# Tuning a nanobody against a cupin protein

The target is a cupin type-2 domain-containing protein from Spirochaetota.

Target sequence: MDRITLTYDDDNMMCYFYLKKGAKLPMHTHPQSQNGIVMKGRINFIKGDGKILELKQGDAYYFPPNDPHGSEMFEDTELLECFTPSRDDYKD

Starting nanobody: DVQLVESGGGLVQAGGSLRLSCAASGFTFSSYYMYWGRQAPGKGREWVSGIEAGNGNPAYASSVKGRFTISRDNAKNTLYLQMNNLKPEDTALYYCARFDPSSGSSFFSDSDHWGQGTQVTVSS

The two are predicted to dock like this:
């Protein structure tokens, strides 16, 4: 997974992600809310209740603060994501 | 060889508590995300709770949040699940798993490693 931090202040952060086909991320939480859109490829998000969001290019998604989620990439995938508030670990 | 051995299951009345343990061997335990899954009769496997590598953050399925607590002891290569306020719908075979971030179509894929499971039965 490659991340590029695009812009941020304390309240908002935009990041761009490059994810290889076949990568998967475990279920995790973070205090920031997360809005995103699939710029390229295909991704499934696994939600804390076990439901699966199947998303492709142009589809948007939202995870509230501390909402558990994981993911699997079925193609090379690119995501544009916004975090509110900013993630300090992602600041350049 | 990777081995995961679950223990601590049993029969308990509703409202009761159990603590599951998973003894891990054959890999660097502290370097892996570890999780618990469960399978009730006639149903597929369900993710219950996971914990990041090292002393990382836990996460919980909505059905168990506030009742179950996952933890790890990296010195003992052991994963734990404290289950409180148990309900009949928690009845299942509980599996310890090591997450493998390789190619797959879903969680609980062949690339993850699983224990044999420990049965939890909650009577009403």
């Amino acid at each position: 997974m490659d991340r590029i931090t695009l812009t941020y202040d304390d309240d908002n952060m935009m990041c761009y992600f490059y994810l290889k086909k076949g990568a998967k991320l475990p279920m995790h939480t973070h205090p920031q809310s997360q809005n995103g859109i699939v710029m390229k490829g295909r991704i499934n998000f696994i939600k804390g209740d076990g439901k699966i969001l199947e998303l492709k290019q142009g589809d948007a998604y939202y995870f509230p603060p501390n909402d558990p989620h994981g993911s699997e990439m079925f193609e090379d995938t690119e995501l544009l994501e916004c975090f509110t508030p900013s993630r300090d670990d992602y600041k350049d | 060889d990777v081995q995961l051995v679950e223990s601590g299951g049993g029969l308990v009345q509703a409202g009761g508590s159990l603590r599951l343990s998973c003894a891990a061997s054959g890999f660097t335990f502290s370097s892996y995300y570890m999780y618990w899954g469960r399978q009730a009769p006639g149903k597929g496997r369900e993710w219950v709770s996971g914990i990041e590598a090292g002393n990382g953050n836990p996460a919980y399925a909505s059905s168990v949040k506030g009742r179950f607590t996952i933890s790890r002891d990296n010195a003992k290569n052991t994963l734990y699940l404290q289950m409180n306020n148990l309900k009949p719908e928690d009845t299942a075979l509980y599996y310890c798993a090591r997450f493998d971030p390789s190619s797959g179509s879903s969680f609980f894929s062949d690339s993850d490693h699983w224990g044999q499971g420990t049965q939890v039965t909650v009577s009403s």

Every structure and binding outcome here is a computed prediction, and none has been measured.

## Mutant 1

Q: What do F99->W and F107->Y, both in the binder's CDR3 loop, do together?

A: Computed binding goes down. In the starting design, binder F99 lies against target K24, L25 and P26, while binder F107 rests on target P26 and M27. With both rings enlarged, the nanobody has no reliable placement, and neither replacement can be singled out as the cause.

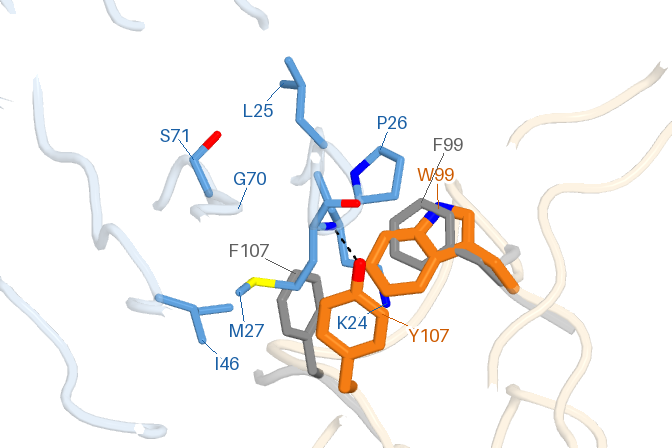
Binder F99->W and F107->Y, with old side chains in gray and new ones in orange, beside target residues in blue, including K24 to M27. Throughout, dashed lines are the polar contacts of just the one model drawn; the text follows the consensus of the predictions, so the two can differ.

## Mutant 2

Q: How does the binder respond to D112->Y in CDR3?

A: It comes out behind in the prediction. Binder D112 forms a salt bridge with target K24, and tyrosine trades that negative charge for a bulky neutral ring. Either the lost charge or the added size could explain why the modelled docking becomes uncertain.

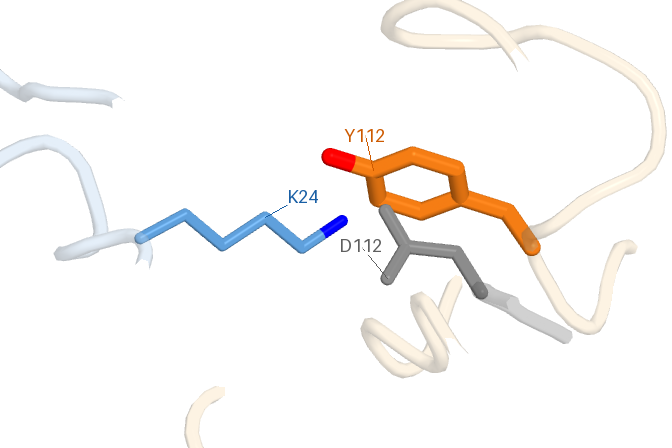
Binder D112->Y near target K24, overlaid on the earlier pose.

## Mutant 3

Q: What happens with binder Y33->F in CDR1 and F99->M in CDR3?

A: This is a poorer predicted binder. Binder Y33 presses against target P26 and M27 and hydrogen-bonds to the M27 backbone. Phenylalanine lacks the hydroxyl for that bond, while methionine removes the flat ring at binder position 99. Either loss may matter, but no dependable complex emerges to distinguish them.

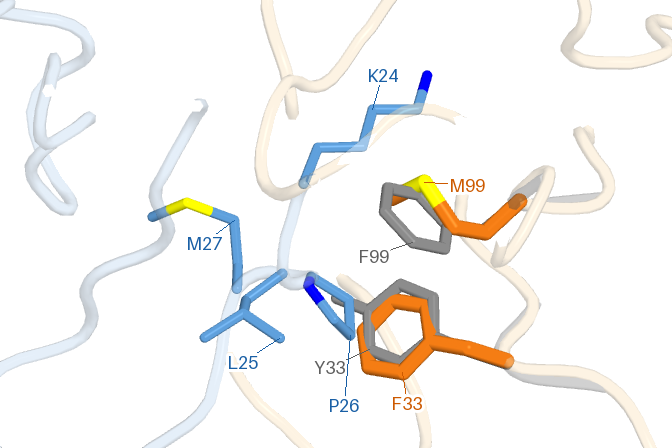
Binder Y33->F and F99->M, superimposed on the earlier pose beside target K24 to M27.

## Mutant 4

Q: What if binder Y33->F is paired with S105->M in CDR3?

A: The pair is expected to reduce affinity, and the binding mode is unresolved. Binder S105 only grazes target E72, so it has little contact to lose. The missing Y33 hydroxyl is again a suspect on the binder, although the longer methionine could also be hard to accommodate.

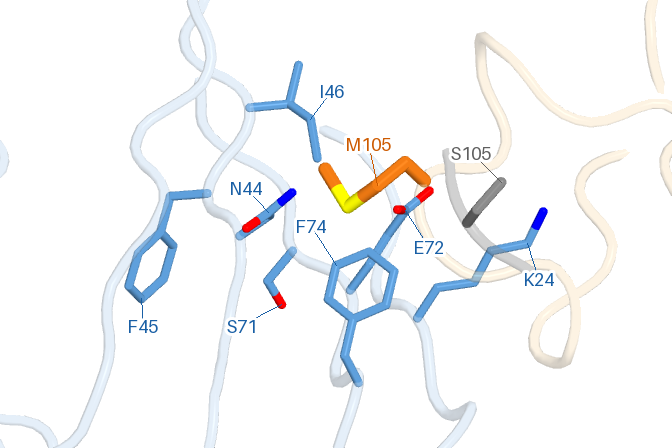
Binder S105->M on the earlier pose, with target residues including K24, I46, E72 and F74.

## Mutant 5

Q: How do the binder's CDR3 replacements S103->R and S109->G fare?

A: Computed binding stays about level, so they are not kept. Binder R103 brushes target G22 just as the serine does, and binder G109 gives up a faint contact with target K24. Binder F108 now settles against target M27, with no net predicted benefit.

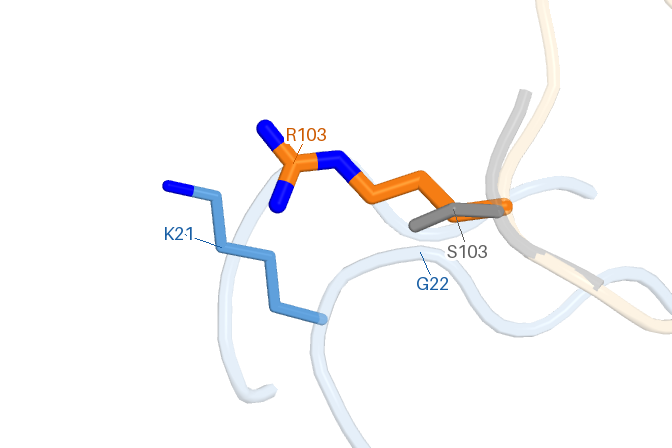
Binder S103->R beside target K21 and G22.

## Mutant 6

Q: What is the effect of binder Y33->I with D112->N?

A: They are predicted to destabilize the complex. Isoleucine has neither the ring that covers target P26 and M27 nor the hydroxyl that reaches the M27 backbone. Asparagine is close to aspartate in size but cannot form a salt bridge with target K24. No trustworthy placement remains, and the two effects cannot be separated.

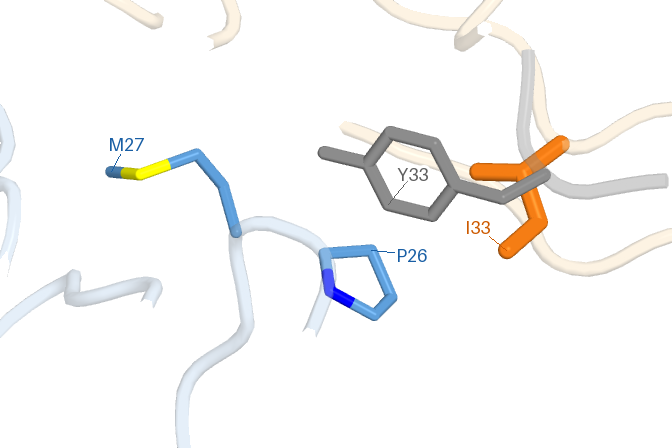
Binder Y33->I next to target P26 and M27.

## Mutant 7

Q: What comes of adding acids to the binder's CDR3 with F99->E and G104->D?

A: The mutant falls behind in the prediction, with no clear docking. Glutamate might seem a match for target K24, but it removes the ring that also meets target L25 and P26. Binder G104 skims target G22, E72 and F74, so an aspartate there may face charge repulsion or restrict the loop.

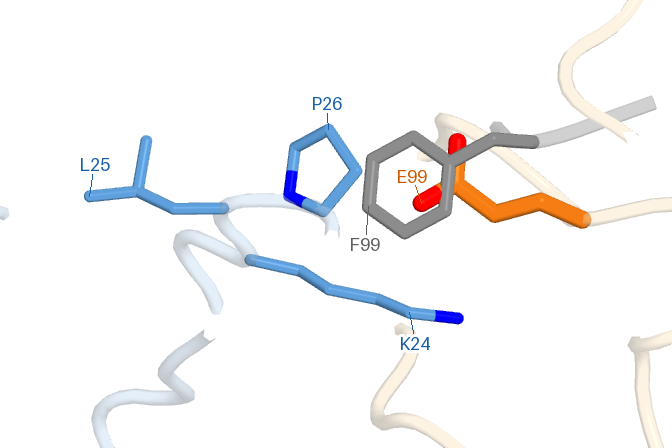
Binder F99->E with target K24, L25 and P26.

## Mutant 8

Q: How does the binder do with F99->L and S105->N?

A: Computed binding drops, and the nanobody's position is in doubt. Leucine is hydrophobic but offers less flat surface to target K24, L25 and P26, so greasiness alone may not be enough. That reading is tentative, because binder position 105, near target E72, changes too.

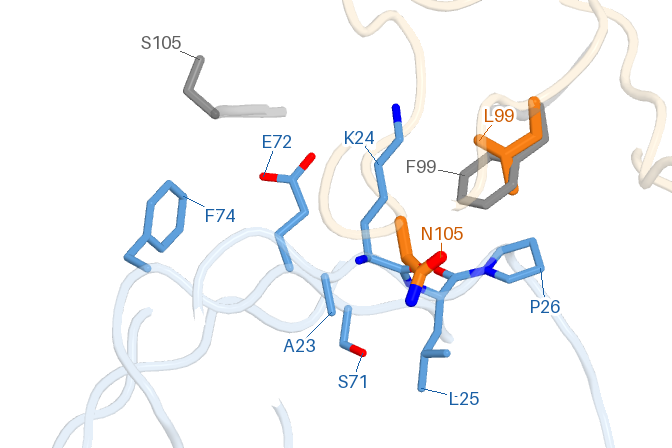
Binder F99->L and S105->N, laid onto the earlier pose near target residues including K24, P26 and E72.

## Mutant 9

Q: What does binder S103->L do alone?

A: Predicted affinity is essentially unchanged, and the starting nanobody remains the best design so far. The serine has only a glancing contact with target G22. The leucine mutant cannot be placed reliably, so its contacts offer no explanation.

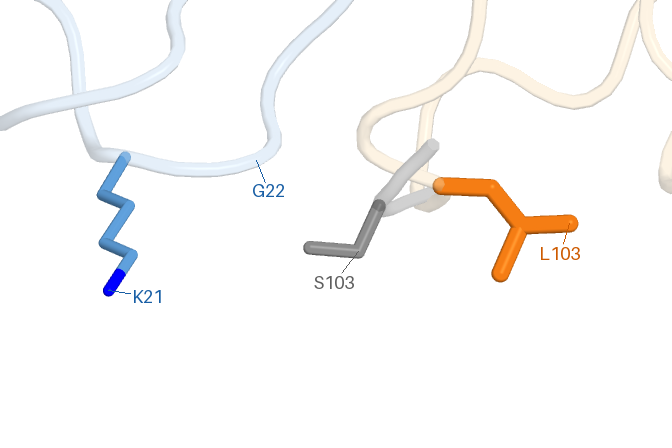
Binder S103->L near target K21 and G22.

## Mutant 10

Q: What about Y33->W in the binder's CDR1?

A: It makes a poorer predicted binder, without a settled binding mode. Tryptophan is still aromatic, but it is larger and lacks the hydroxyl that bonds to the backbone of target M27. As a lone replacement, it suggests that this spot suits tyrosine's particular shape or hydrogen bonding.

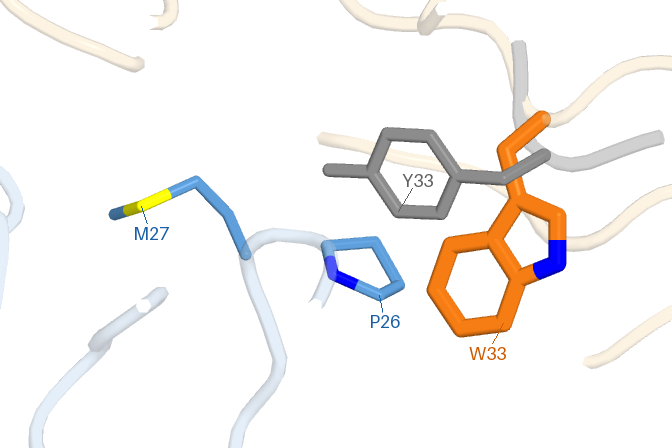
Binder Y33->W beside target P26 and M27.

## Mutant 11

Q: Where do S105->E and S109->E in CDR3 leave the binder?

A: They leave it roughly even in the prediction and are not carried forward. Binder position 105 goes from brushing target E72 to hydrogen-bonding with target K24 through its own backbone, while binder E109 finds no lasting partner. Binder S103 also gains a hydrogen bond to target K24, and binder F107 meets target E72. Extra contacts need not raise computed binding.

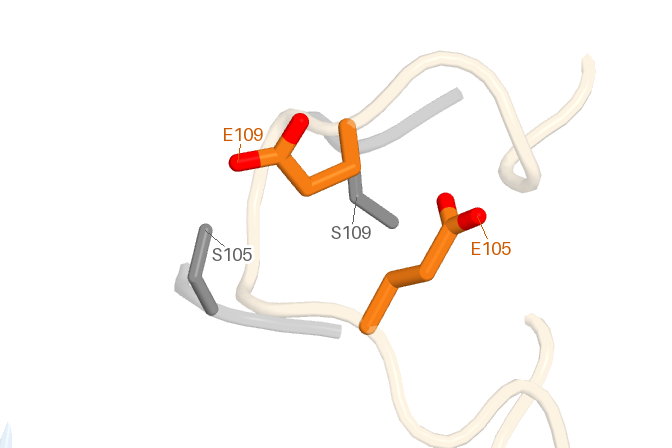
Binder S105->E and S109->E, with the old binder laid onto the new pose and no target residue close enough to draw.

## Mutant 12

Q: What follows from binder Y33->L and F107->I?

A: They are expected to reduce affinity. Both original rings lie against target P26 and M27, and with branched aliphatic side chains the modelled complex is ill-defined. Proline and methionine often pair well with aromatic faces, which may be what is missing.

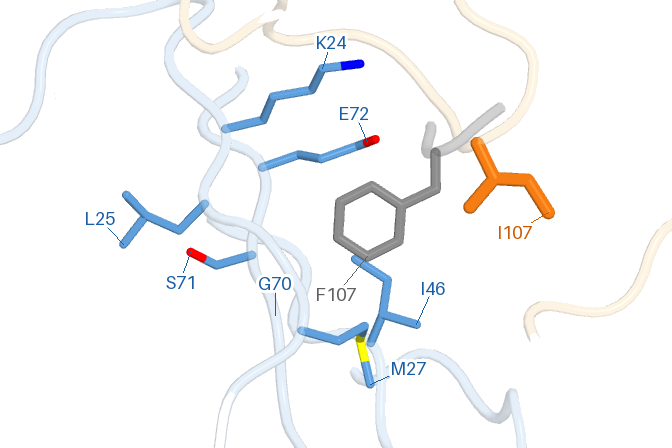
Binder F107->I on the earlier pose, among target residues including L25, M27, I46 and S71.

## Mutant 13

Q: What happens when binder F99->W is combined with S109->G?

A: Computed binding goes up, making this the best design so far. Binder W99 covers target K24 and P26, though no longer L25, and binder G109 drops the serine's faint contact with target K24. Binder F107 gains target S71, while binder S106 loses its backbone hydrogen bond to target E72.

The broader ring may fit better, or glycine may let the loop adjust. Each replacement has appeared with another partner without a predicted gain, so neither earns the credit alone.

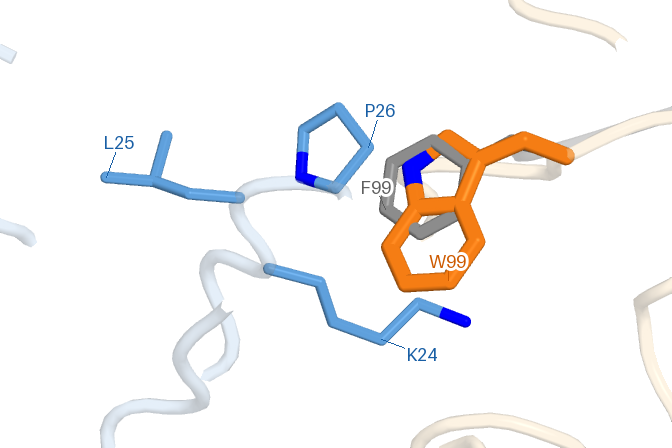
Binder F99->W alongside target K24, L25 and P26.

## Mutant 14

Q: With W99 and G109 in the binder, what does D112->W do?

A: The mutant comes out far behind in the prediction and has no convincing placement. Binder D112 no longer holds a steady target contact in the best design so far, so a lost salt bridge does not explain this. As with tyrosine here, swapping a small acid for a large ring may disturb the shape of CDR3.

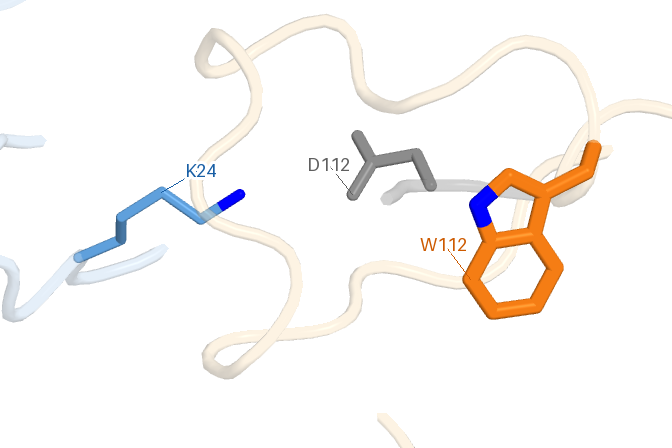
Binder D112->W near target K24, superimposed on the earlier pose.

## Mutant 15

Q: How do binder S103->I and F107->Y play out?

A: They are predicted to stabilize the complex, and both are kept. Where serine only brushes target G22, binder I103 makes a backbone-to-backbone hydrogen bond with it and lies against target G22, A23, K24 and E72.

Binder F107 already touches target L25, P26, M27, I46, G70 and S71. Tyrosine keeps these, adds target K24 and E72, and bonds to K24 through its own backbone. Its hydroxyl also hydrogen-bonds to the backbones of target L25 and M27, which phenylalanine cannot do. Elsewhere, binder W99 reaches target L25, and binder S106 loses a backbone bond to target K24.

Binder W99 and Y107 come out behind in mutant 1, so their predicted value seems to depend on the rest of the loop.

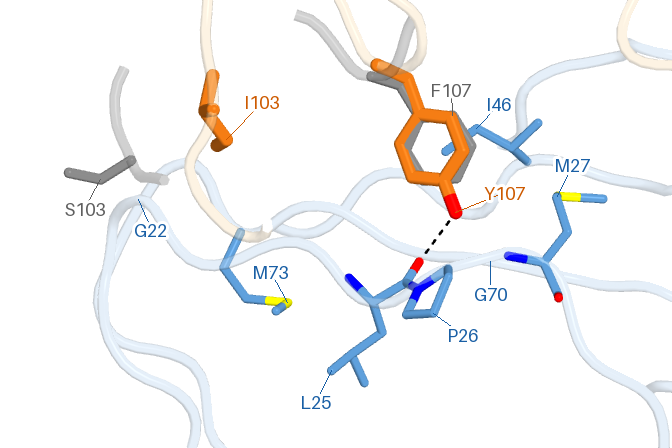
Binder S103->I and F107->Y with target residues including G22, L25, M27 and I46.

## Mutant 16

Q: What is the effect of binder W99->R?

A: Computed binding goes down sharply, and the docking becomes unreliable. Tryptophan spreads over target K24, L25 and P26. Arginine removes that aromatic surface and would bring a positive charge near the target's lysine, both plausible penalties.

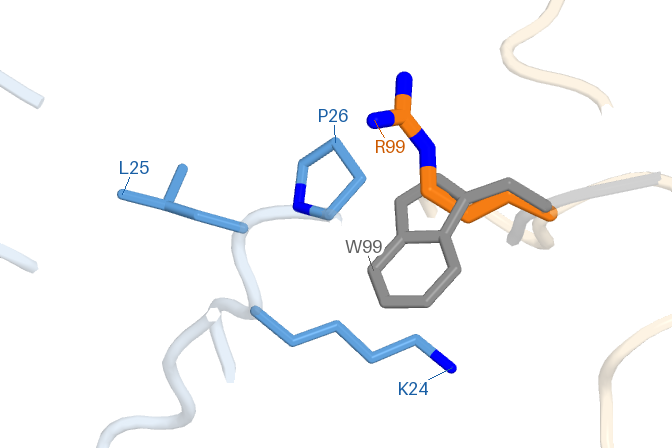
Binder W99->R, overlaid on the earlier pose by target K24, L25 and P26.

## Mutant 17

Q: What if the binder takes W99->F and I103->D?

A: The result is a poorer predicted binder. Binder F99 touches the same target residues as the tryptophan, but binder D103 keeps only a slight contact with target G22, losing isoleucine's packing and backbone bond. Binder Y107 also loses target E72. The contacts point toward the aspartate, perhaps repelled by that same glutamate, though the smaller ring may contribute.

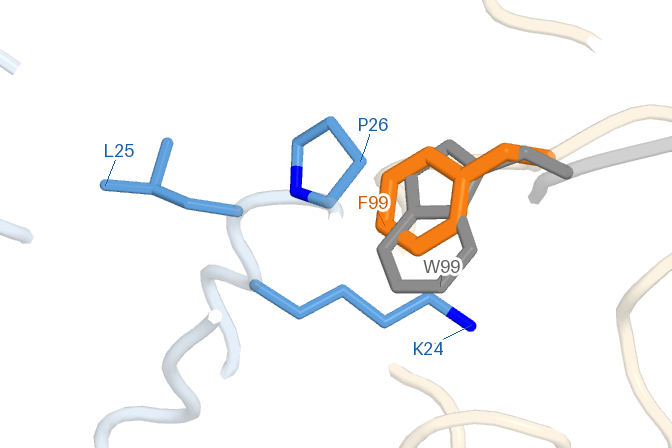
Binder W99->F against target K24, L25 and P26.

## Mutant 18

Q: What does F108->M in the binder's CDR3 do?

A: It is expected to enhance affinity greatly, and it is kept. Both side chains rest on target M27, so that contact alone does not explain the gain. Nearby, binder G104 gains a backbone-to-backbone hydrogen bond with target G22, while binder S105 and the S106 backbone gain bonds to target K24.

In exchange, binder I103 leaves target A23, and binder Y107 loses its backbone bond to target K24 and its packing against target L25. Flexible methionine may let the loop settle more favorably than a rigid ring allows.

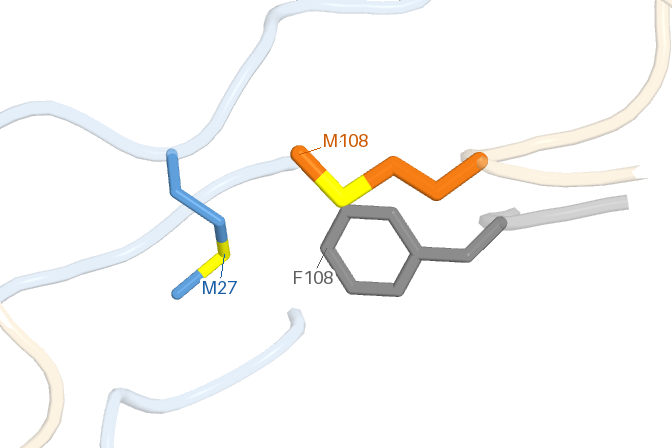
Binder F108->M beside target M27.

## The final design

The overall best design is mutant 18: DVQLVESGGGLVQAGGSLRLSCAASGFTFSSYYMYWGRQAPGKGREWVSGIEAGNGNPAYASSVKGRFTISRDNAKNTLYLQMNNLKPEDTALYYCARWDPSIGSSYMGDSDHWGQGTQVTVSS

It carries F99->W, S103->I, F107->Y, F108->M and S109->G, all in CDR3. It is a far better predicted binder than the starting nanobody, although confidence in its modelled interface is only moderate.

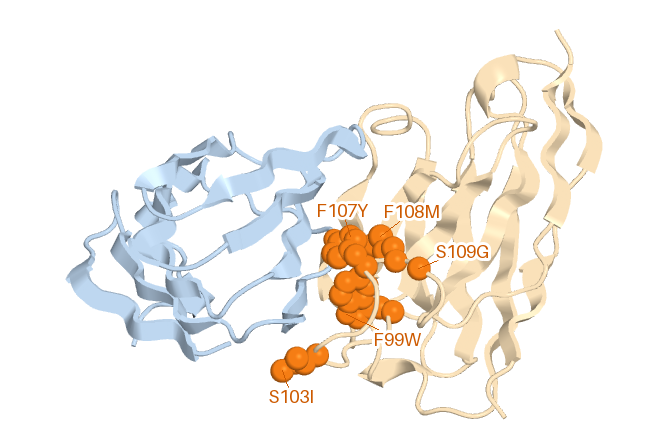
The whole final complex, with the target in pale blue, the binder in pale orange and the side chains that differ from the start as orange spheres.

## What this target wants from a binder

The predictions favor covering target K24 to M27 with aromatic side chains while hydrogen-bonding to the backbone there. Tyrosine does both jobs at binder positions 33 and 107, with the latter also reaching target I46, S71 and E72. Binder position 99 appears to need an aromatic ring over target K24, L25 and P26, supplied by tryptophan in the final loop.

Around that core, the favored binder has I103 against target K20 and G22, and flexible M108 joining framework W47 on target M27. Its small residues G104, S105 and S106 supply hydrogen bonds to target G22 and K24. In the binder's CDR2, the P58 backbone bonds to target T29, and A59 rests on target H28.

The predictions argue against replacing binder Y33, putting a charged or aliphatic residue at position 99, or placing a large ring at 112. Acids at binder positions 103 and 104 also look unfavorable, though they, like many of these replacements, are only tried in pairs. Each CDR3 replacement is best judged with its neighbors, since the same side chains can come out behind in one modelled loop and ahead in another.